Interviewer: The target is a hemerythrin-like domain-containing protein from a Syntrophomonadaceae bacterium.

Its sequence is: MSQEVAAIYTGILEQVMRVEKLKRALSKQILTVKDKKRRLDLICKFLEYDLNKHQLFEQAAVIALSNGEDSIAQHIQALYEPFGDGELIERIRKELGYTHRFIQVMDKAKNQPELLSFTERRMVQEISKYVLAQCRLYTQLKA

The starting minibinder is: QSLELKDERFIQILLRYHFSELGIIGYDSKASDEFAKKQVKNYKKYKKENGLKNDLDAVEKFAKYMAKFY

Here is the predicted structure of the unmutated complex.
Amino acid sequence: MSQEVAAIYTGILEQVMRVEKLKRALSKQILTVKDKKRRLDLICKFLEYDLNKHQLFEQAAVIALSNGEDSIAQHIQALYEPFGDGELIERIRKELGYTHRFIQVMDKAKNQPELLSFTERRMVQEISKYVLAQCRLYTQLKA
Amino acid sequence: QSLELKDERFIQILLRYHFSELGIIGYDSKASDEFAKKQVKNYKKYKKENGLKNDLDAVEKFAKYMAKFY
Repeated sequence: MSQEVAAIYTGILEQVMRVEKLKRALSKQILTVKDKKRRLDLICKFLEYDLNKHQLFEQAAVIALSNGEDSIAQHIQALYEPFGDGELIERIRKELGYTHRFIQVMDKAKNQPELLSFTERRMVQEISKYVLAQCRLYTQLKA
Repeated sequence: QSLELKDERFIQILLRYHFSELGIIGYDSKASDEFAKKQVKNYKKYKKENGLKNDLDAVEKFAKYMAKFY
């Protein structure tokens, strides 16, 4: 059982590494693009990859915990949020919820900007600032 | 507490992930995988010399040790 769960977990980490590579490539484009509509499109793609990363960690956490693999669950916790003190799955699902909402708002800004409420316009600004901050961190990592 | 991974491919993947997170190598590339593959032998020596019994913890410790030289 432990070897089978470890195989699944390491396979998920391979997928996470693929997502991280794509996010890093997008990060460079997002930081340099001048066209506002293109930047919104790239931010949407970044958030979709961010969502996929959270989904992969949720899958790993659910599998590890449902199989009683405490060492693997602790490893996931350390990778996902090394200083976190809450329940692992609950924290991942909270981030999933936030990311889903961010994607909905940014898709609307991209496709139907005239329909944005005042609150949604403020959210677009805050989500963009969040993604830009993440992009700066990614561009500091070795290729 | 003890967790011994039987398949070296699992160890190789864990090494690749930790090296990438620490900035030693890039994510998900042939070069990154080849580097991690070459380090499996060195990792096993480090694990034995330090009396480590859990491959998940030991891979992380080895990767952090390696990061000091990069």

Designer: All structures and outcomes here are computed predictions, plausible but unconfirmed by measurement.

Interviewer: Would Ile13Thr make the binder better?

Designer: Probably not; it looks far worse. In the binder's first helix, Ile13 rests against target Thr10 and Glu14. Threonine keeps both contacts and adds a hydrogen bond to Glu14, but binder Arg16 loses its salt bridge to that glutamate. Binder Leu14 also leaves target Thr10, and binder Lys6 loses its backbone hydrogen bond to target Gln3. The new bond seems a poor trade.

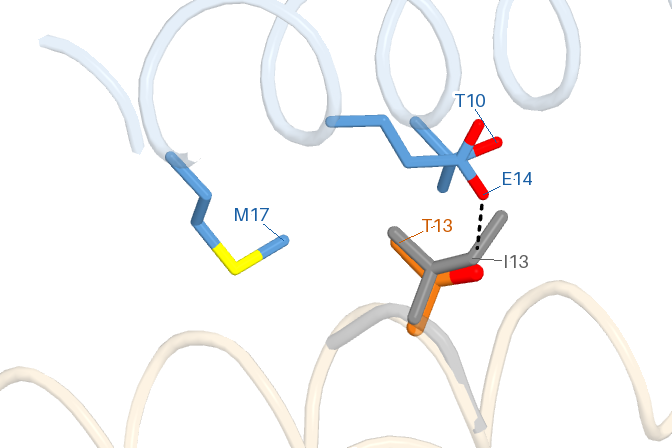
Ile13Thr, with the old side chain gray, the new one orange, and target Thr10, Glu14 and Met17 blue. Only one of the repeated predictions is pictured each time, with dashes for its possible hydrogen bonds; some don't hold up in repeat predictions, and the text doesn't count them.

Interviewer: Does Leu5Phe/Tyr27Asn make it bind the target better?

Designer: No, predicted binding is much worse. Both are loop positions: Leu5 only grazes target Gln3 and Ala6, while Tyr27 lies against target Met17, Glu20, Lys21 and Leu141. Losing that broad ring may be costly, but the variant has no reliable placement, and the two effects can't be separated.

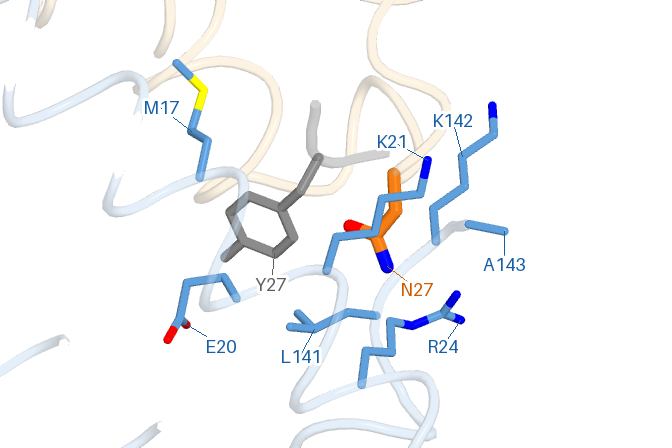
Tyr27Asn overlaid on the parent's pose, near target Met17, Glu20, Lys21 and Leu141.

Interviewer: Does Tyr17Ala leave binding intact?

Designer: No, it is expected to impair binding severely. Tyr17, in the first helix, covers a hydrophobic patch formed by target Leu13, Val16, Met17 and Leu79. The variant's contacts are uncertain, but alanine's methyl group is presumably too small to cover that surface.

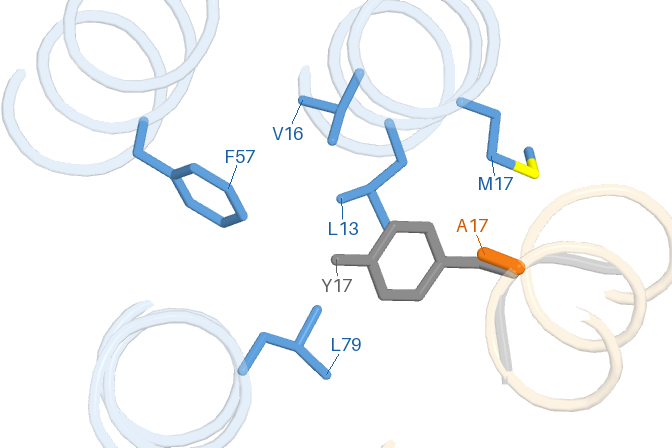
Tyr17Ala overlaid on the parent's pose, facing target Leu13, Val16, Met17 and Leu79.

Interviewer: Would Leu5Ser/Gly26Ile improve the binder?

Designer: Probably not; it looks much worse, with no clear way to dock. Binder Gly26 makes a backbone-to-backbone hydrogen bond with target Ala143, and branched isoleucine may prevent a loop shape that glycine allows. The polar serine replacing Leu5 could also contribute.

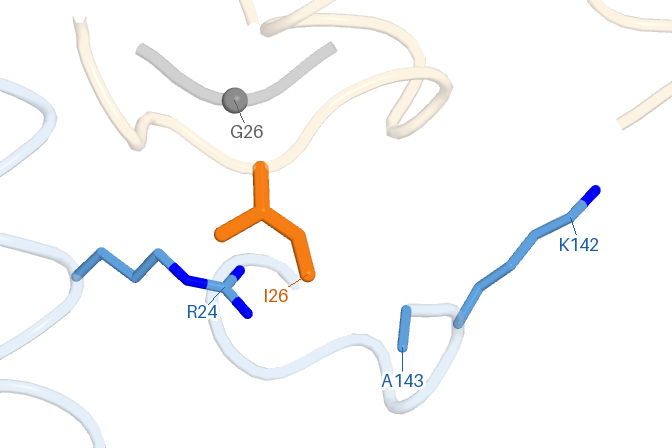
Gly26Ile beside target Arg24, Lys142 and Ala143.

Interviewer: Does Arg9Val/His18Ser strengthen binding?

Designer: No, modelled binding falls sharply. In the first helix, Arg9 only brushes target Glu14, whereas His18 hydrogen-bonds to target His75. Serine may be too short to reach, and valine removes a positive charge and suits helices less well. With the variant's position unresolved, either could be responsible.

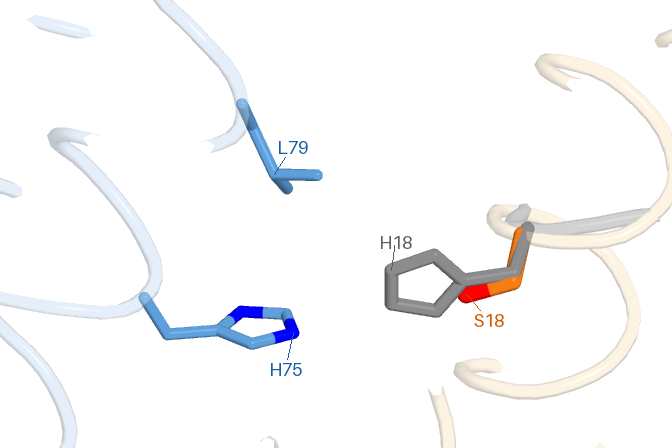
His18Ser overlaid on the parent's pose, near target His75 and Leu79.

Interviewer: Does binding survive Asn54Trp?

Designer: No, it is predicted to suffer badly. Asn54 sits in a binder loop and hydrogen-bonds to target Ser71. No dependable complex emerges, but I suspect a bulky indole can't reproduce the small amide's polar contact.

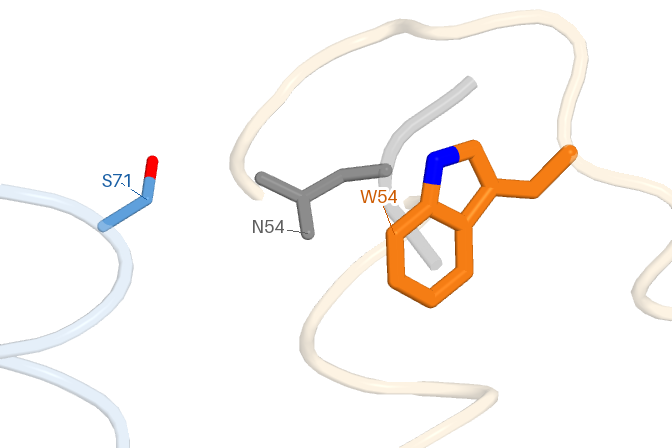
Asn54Trp overlaid on the parent's pose, beside target Ser71.

Interviewer: Would Ile13Ala make a better binder?

Designer: Probably not; it comes out far worse and can't be placed with confidence. Alanine favors helices, so the likelier problem is losing the carbon atoms that meet target Thr10 and Glu14.

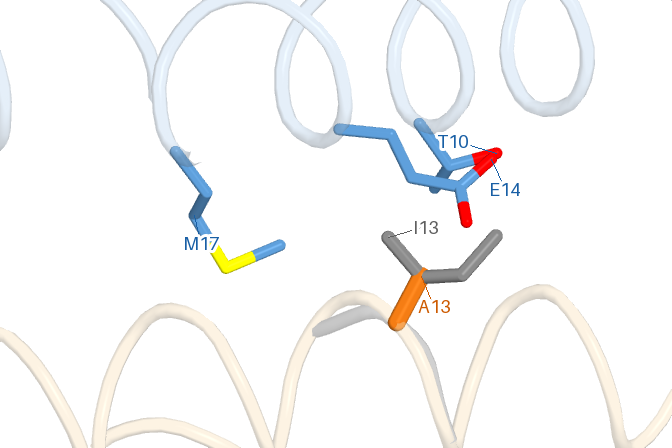
Ile13Ala overlaid on the parent's pose, near target Thr10, Glu14 and Met17.

Interviewer: Does the pair Ile13Ala/Leu14Phe bind better than the parent?

Designer: No, computed binding is far poorer. In the parent, both helix residues touch target Thr10. The new arrangement is uncertain, but enlarging one neighbor evidently doesn't make up for shrinking the other. Since Ile13Ala fares badly alone, this step says little about phenylalanine itself.

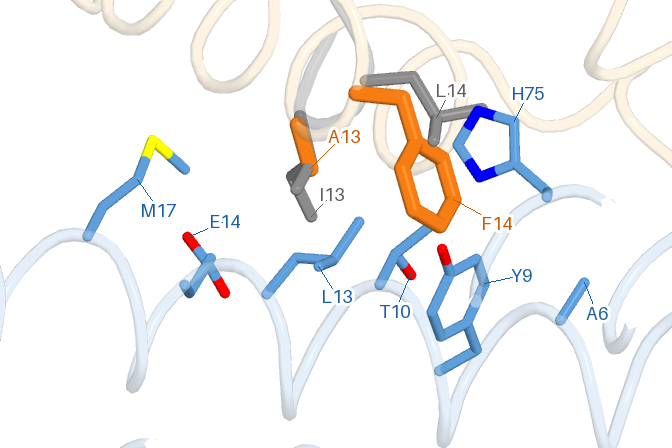
Ile13Ala/Leu14Phe overlaid on the parent's pose, near target Tyr9, Thr10, Leu13 and Glu14.

Interviewer: Does Arg16Val/Asp28Trp preserve binding?

Designer: No, the prediction is a large loss. Arg16 in the binder's helix forms a salt bridge with target Glu14, and Asp28 in its loop forms another with target Arg18. Both touch target Met17, and Asp28 has a backbone hydrogen bond to target Lys21. Removing both complementary charges may be why the variant finds no convincing fit, though I can't apportion the damage.

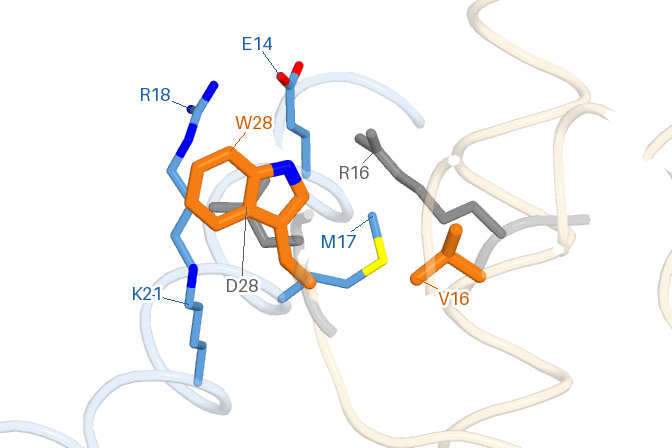
Arg16Val/Asp28Trp with target Glu14, Met17, Arg18 and Lys21.

Interviewer: Would Lys6Asn/Ile13Tyr be an improvement?

Designer: Probably not; it looks far worse, and its docking is unclear. Binder Lys6 leans on target Gln3 from a loop, besides making its backbone hydrogen bond. The shorter asparagine may lose that packing, or tyrosine may crowd target Thr10 and Glu14, or both.

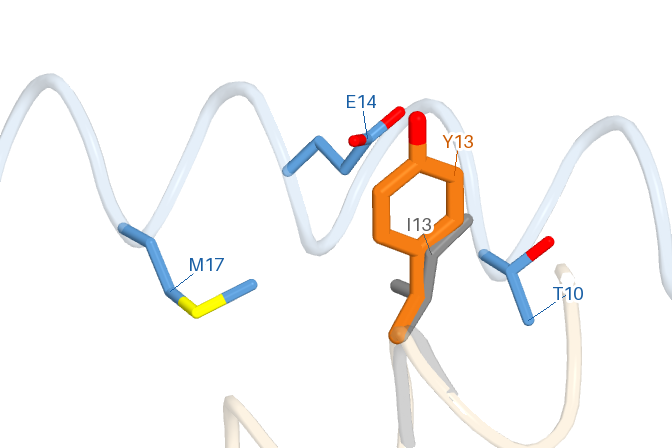
Ile13Tyr overlaid on the parent's pose, near target Thr10, Glu14 and Met17.

Interviewer: Does Lys6Glu tighten binding?

Designer: No, expected binding drops steeply, leaving no trustworthy contacts to inspect. Glutamate could in principle keep a backbone bond to target Gln3, so the side chain probably matters too, through its charge or its long hydrocarbon stem.

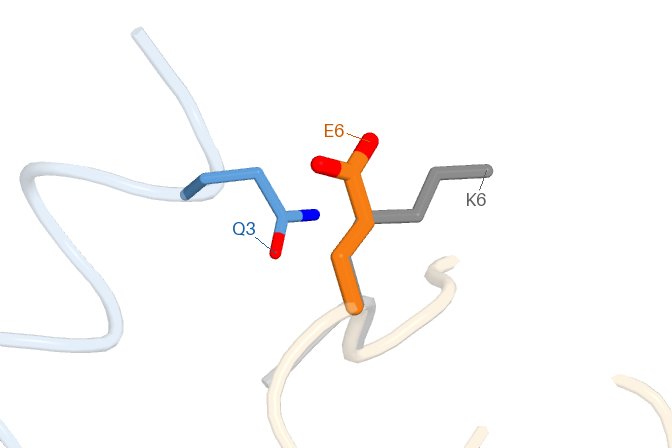
Lys6Glu overlaid on the parent's pose, beside target Gln3.

Interviewer: Does Tyr17Phe/Leu56Phe leave binding intact?

Designer: No, it greatly weakens predicted binding. Binder position 17 loses just a hydroxyl at the hydrophobic patch. Leu56, in the third helix, nestles against target Ser71, Ile72 and His75, where a rigid ring might not fit. Without a credible complex, this step can't tell us which replacement is responsible.

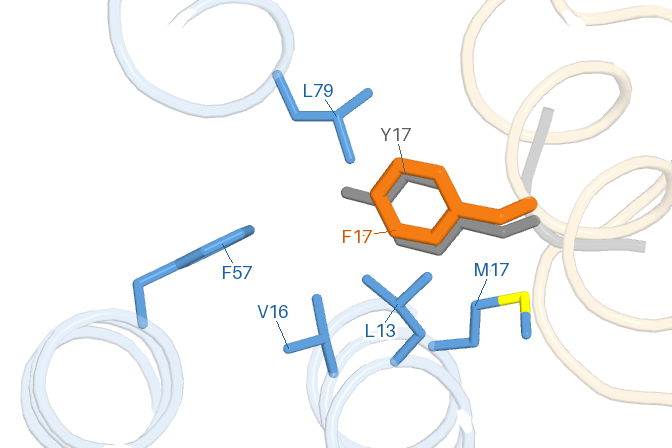
Tyr17Phe among target Leu13, Val16, Met17 and Leu79.

Interviewer: Would Glu21Lys make the binder better?

Designer: Probably not; it looks much worse, with no settled placement. Glu21, in the first helix, lies near target Glu20, so reversing its charge might have turned repulsion into attraction. The contacts don't explain this result.

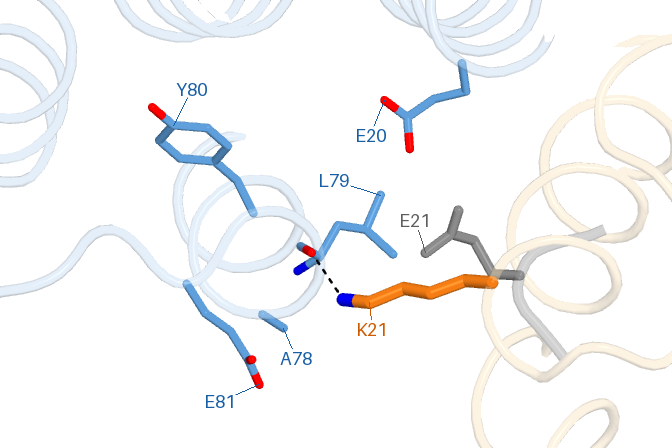
Glu21Lys with target Glu20, Leu79 and Glu81.

Interviewer: Does Leu5Lys help it bind?

Designer: No, modelled binding is far weaker, and the binding geometry becomes uncertain. This loop leucine hardly reaches target Gln3 and Ala6, so its contacts don't account for the loss. The parent is still the starting design.

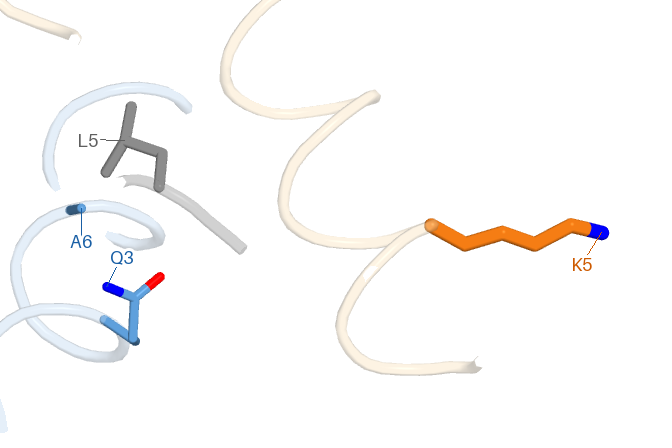
Leu5Lys overlaid on the parent's pose, near target Gln3 and Ala6.

Interviewer: Does Ile13Val preserve binding?

Designer: Yes, and predicted binding improves, so this becomes the parent. Valine keeps the contacts with target Thr10 and Glu14, although binder Gly26 loses its backbone bond to target Ala143. Valine is shaped like threonine but nonpolar, and offers more surface than alanine. A compact, branched hydrocarbon seems to suit the site, though the contacts don't show why it beats isoleucine.

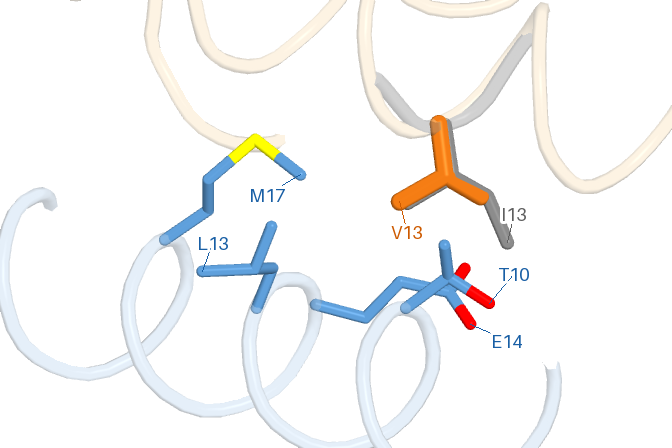
Ile13Val with target Thr10, Leu13, Glu14 and Met17.

Interviewer: Would Phe10Met/Tyr17Phe improve the binder?

Designer: Probably, yes, and both replacements carry forward. In the first helix, Phe10 touches target Gln3, Ala6 and Ala7, while methionine meets target Ala6, Ala7 and Thr10. Its flexible chain may follow these small residues more closely. Binder Phe17 gives up target Val16 but stays on Leu13, Met17 and Leu79, a nonpolar patch that plausibly suits a plain ring. Neither replacement earns the credit alone. Still, Phe17 being acceptable here casts suspicion on Leu56Phe in the earlier pair.

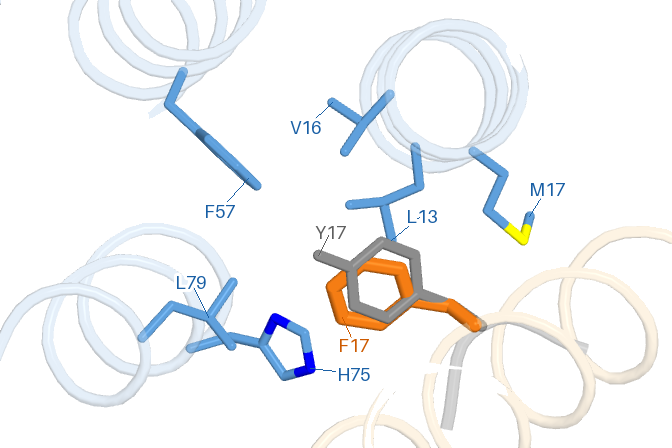
Tyr17Phe with target Leu13, Val16, Met17, His75 and Leu79.

Interviewer: Does Val13Glu make it bind better?

Designer: No, computed binding is far worse, so valine stays. The variant has no reliable docked position, but it probably brings a negative charge up against target Glu14 while sacrificing nonpolar contact with target Thr10.

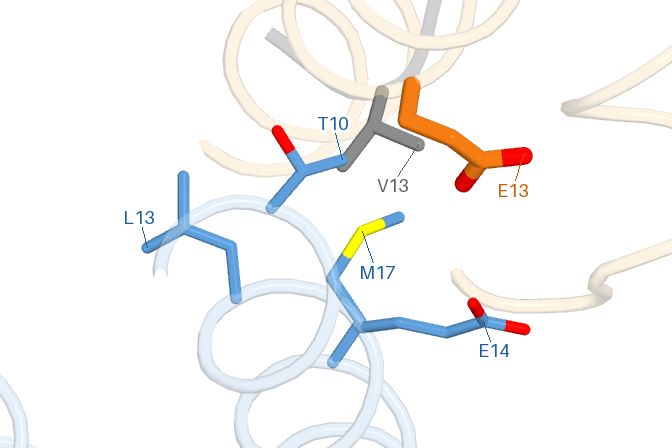
Val13Glu with target Thr10, Leu13, Glu14 and Met17.

Interviewer: Does Tyr65Glu leave binding intact?

Designer: Yes, and it is predicted to improve it, so the replacement is kept. Neither side chain at this third-helix position makes a consistent contact with the target, and elsewhere binder Leu3 loses touch with target Met1. The contacts don't explain the gain.

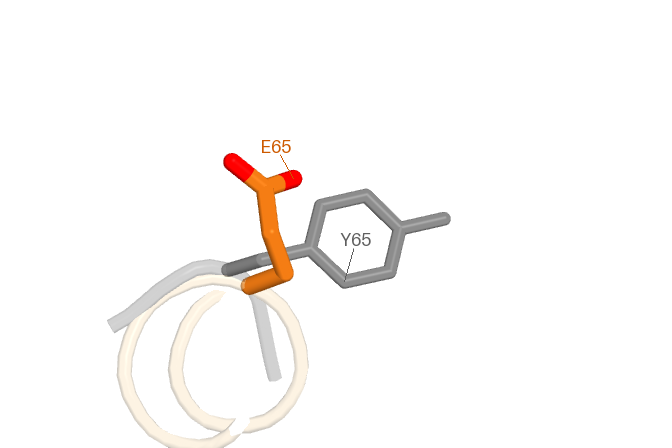
Tyr65Glu, with no target residue close enough to be drawn.

Interviewer: Which design is best overall?

Designer: The one carrying Phe10Met/Ile13Val/Tyr17Phe/Tyr65Glu. It is predicted to be far better than the start, with a confidently modelled interface.

Its sequence is: QSLELKDERMIQVLLRFHFSELGIIGYDSKASDEFAKKQVKNYKKYKKENGLKNDLDAVEKFAKEMAKFY

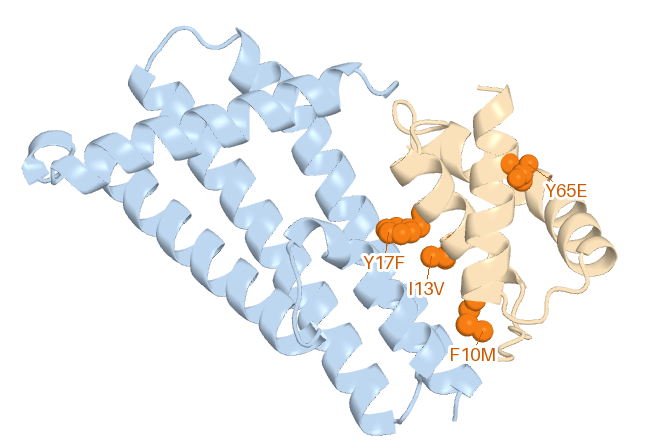
The final complex, with the target pale blue, the binder pale orange and the side chains that differ from the start as orange spheres.

Interviewer: What does this target want from a binder?

Designer: The predictions favor a first helix with a nonpolar face of well-matched sizes. That means a small branched residue at binder position 13, best as valine, against target Thr10 and Glu14, and an aromatic ring at binder 17 over target Leu13, Met17 and Leu79. Binder Met10 and Leu14 extend that face around target Thr10, while binder Leu56 covers target Tyr9, Ser71, Ile72 and His75.

Around this core they favor polar partners: binder Arg16 for target Glu14, binder His18 for target His75, and binder Asn54 for target Ser71. The best design also hydrogen-bonds through its Ser20 to target Arg24, and through its loop backbone at Glu4 and Lys6 to target Gln3 and at Gly26 to target Lys142.

On the binder, they disfavor alanine, threonine or glutamate at 13, losing the ring at 17, tryptophan at 54, glutamate at 6, and lysine at 5 or 21. Keeping Arg16, His18, Gly26, Tyr27, Asp28 and Leu56 also looks prudent, although that evidence comes only from paired replacements.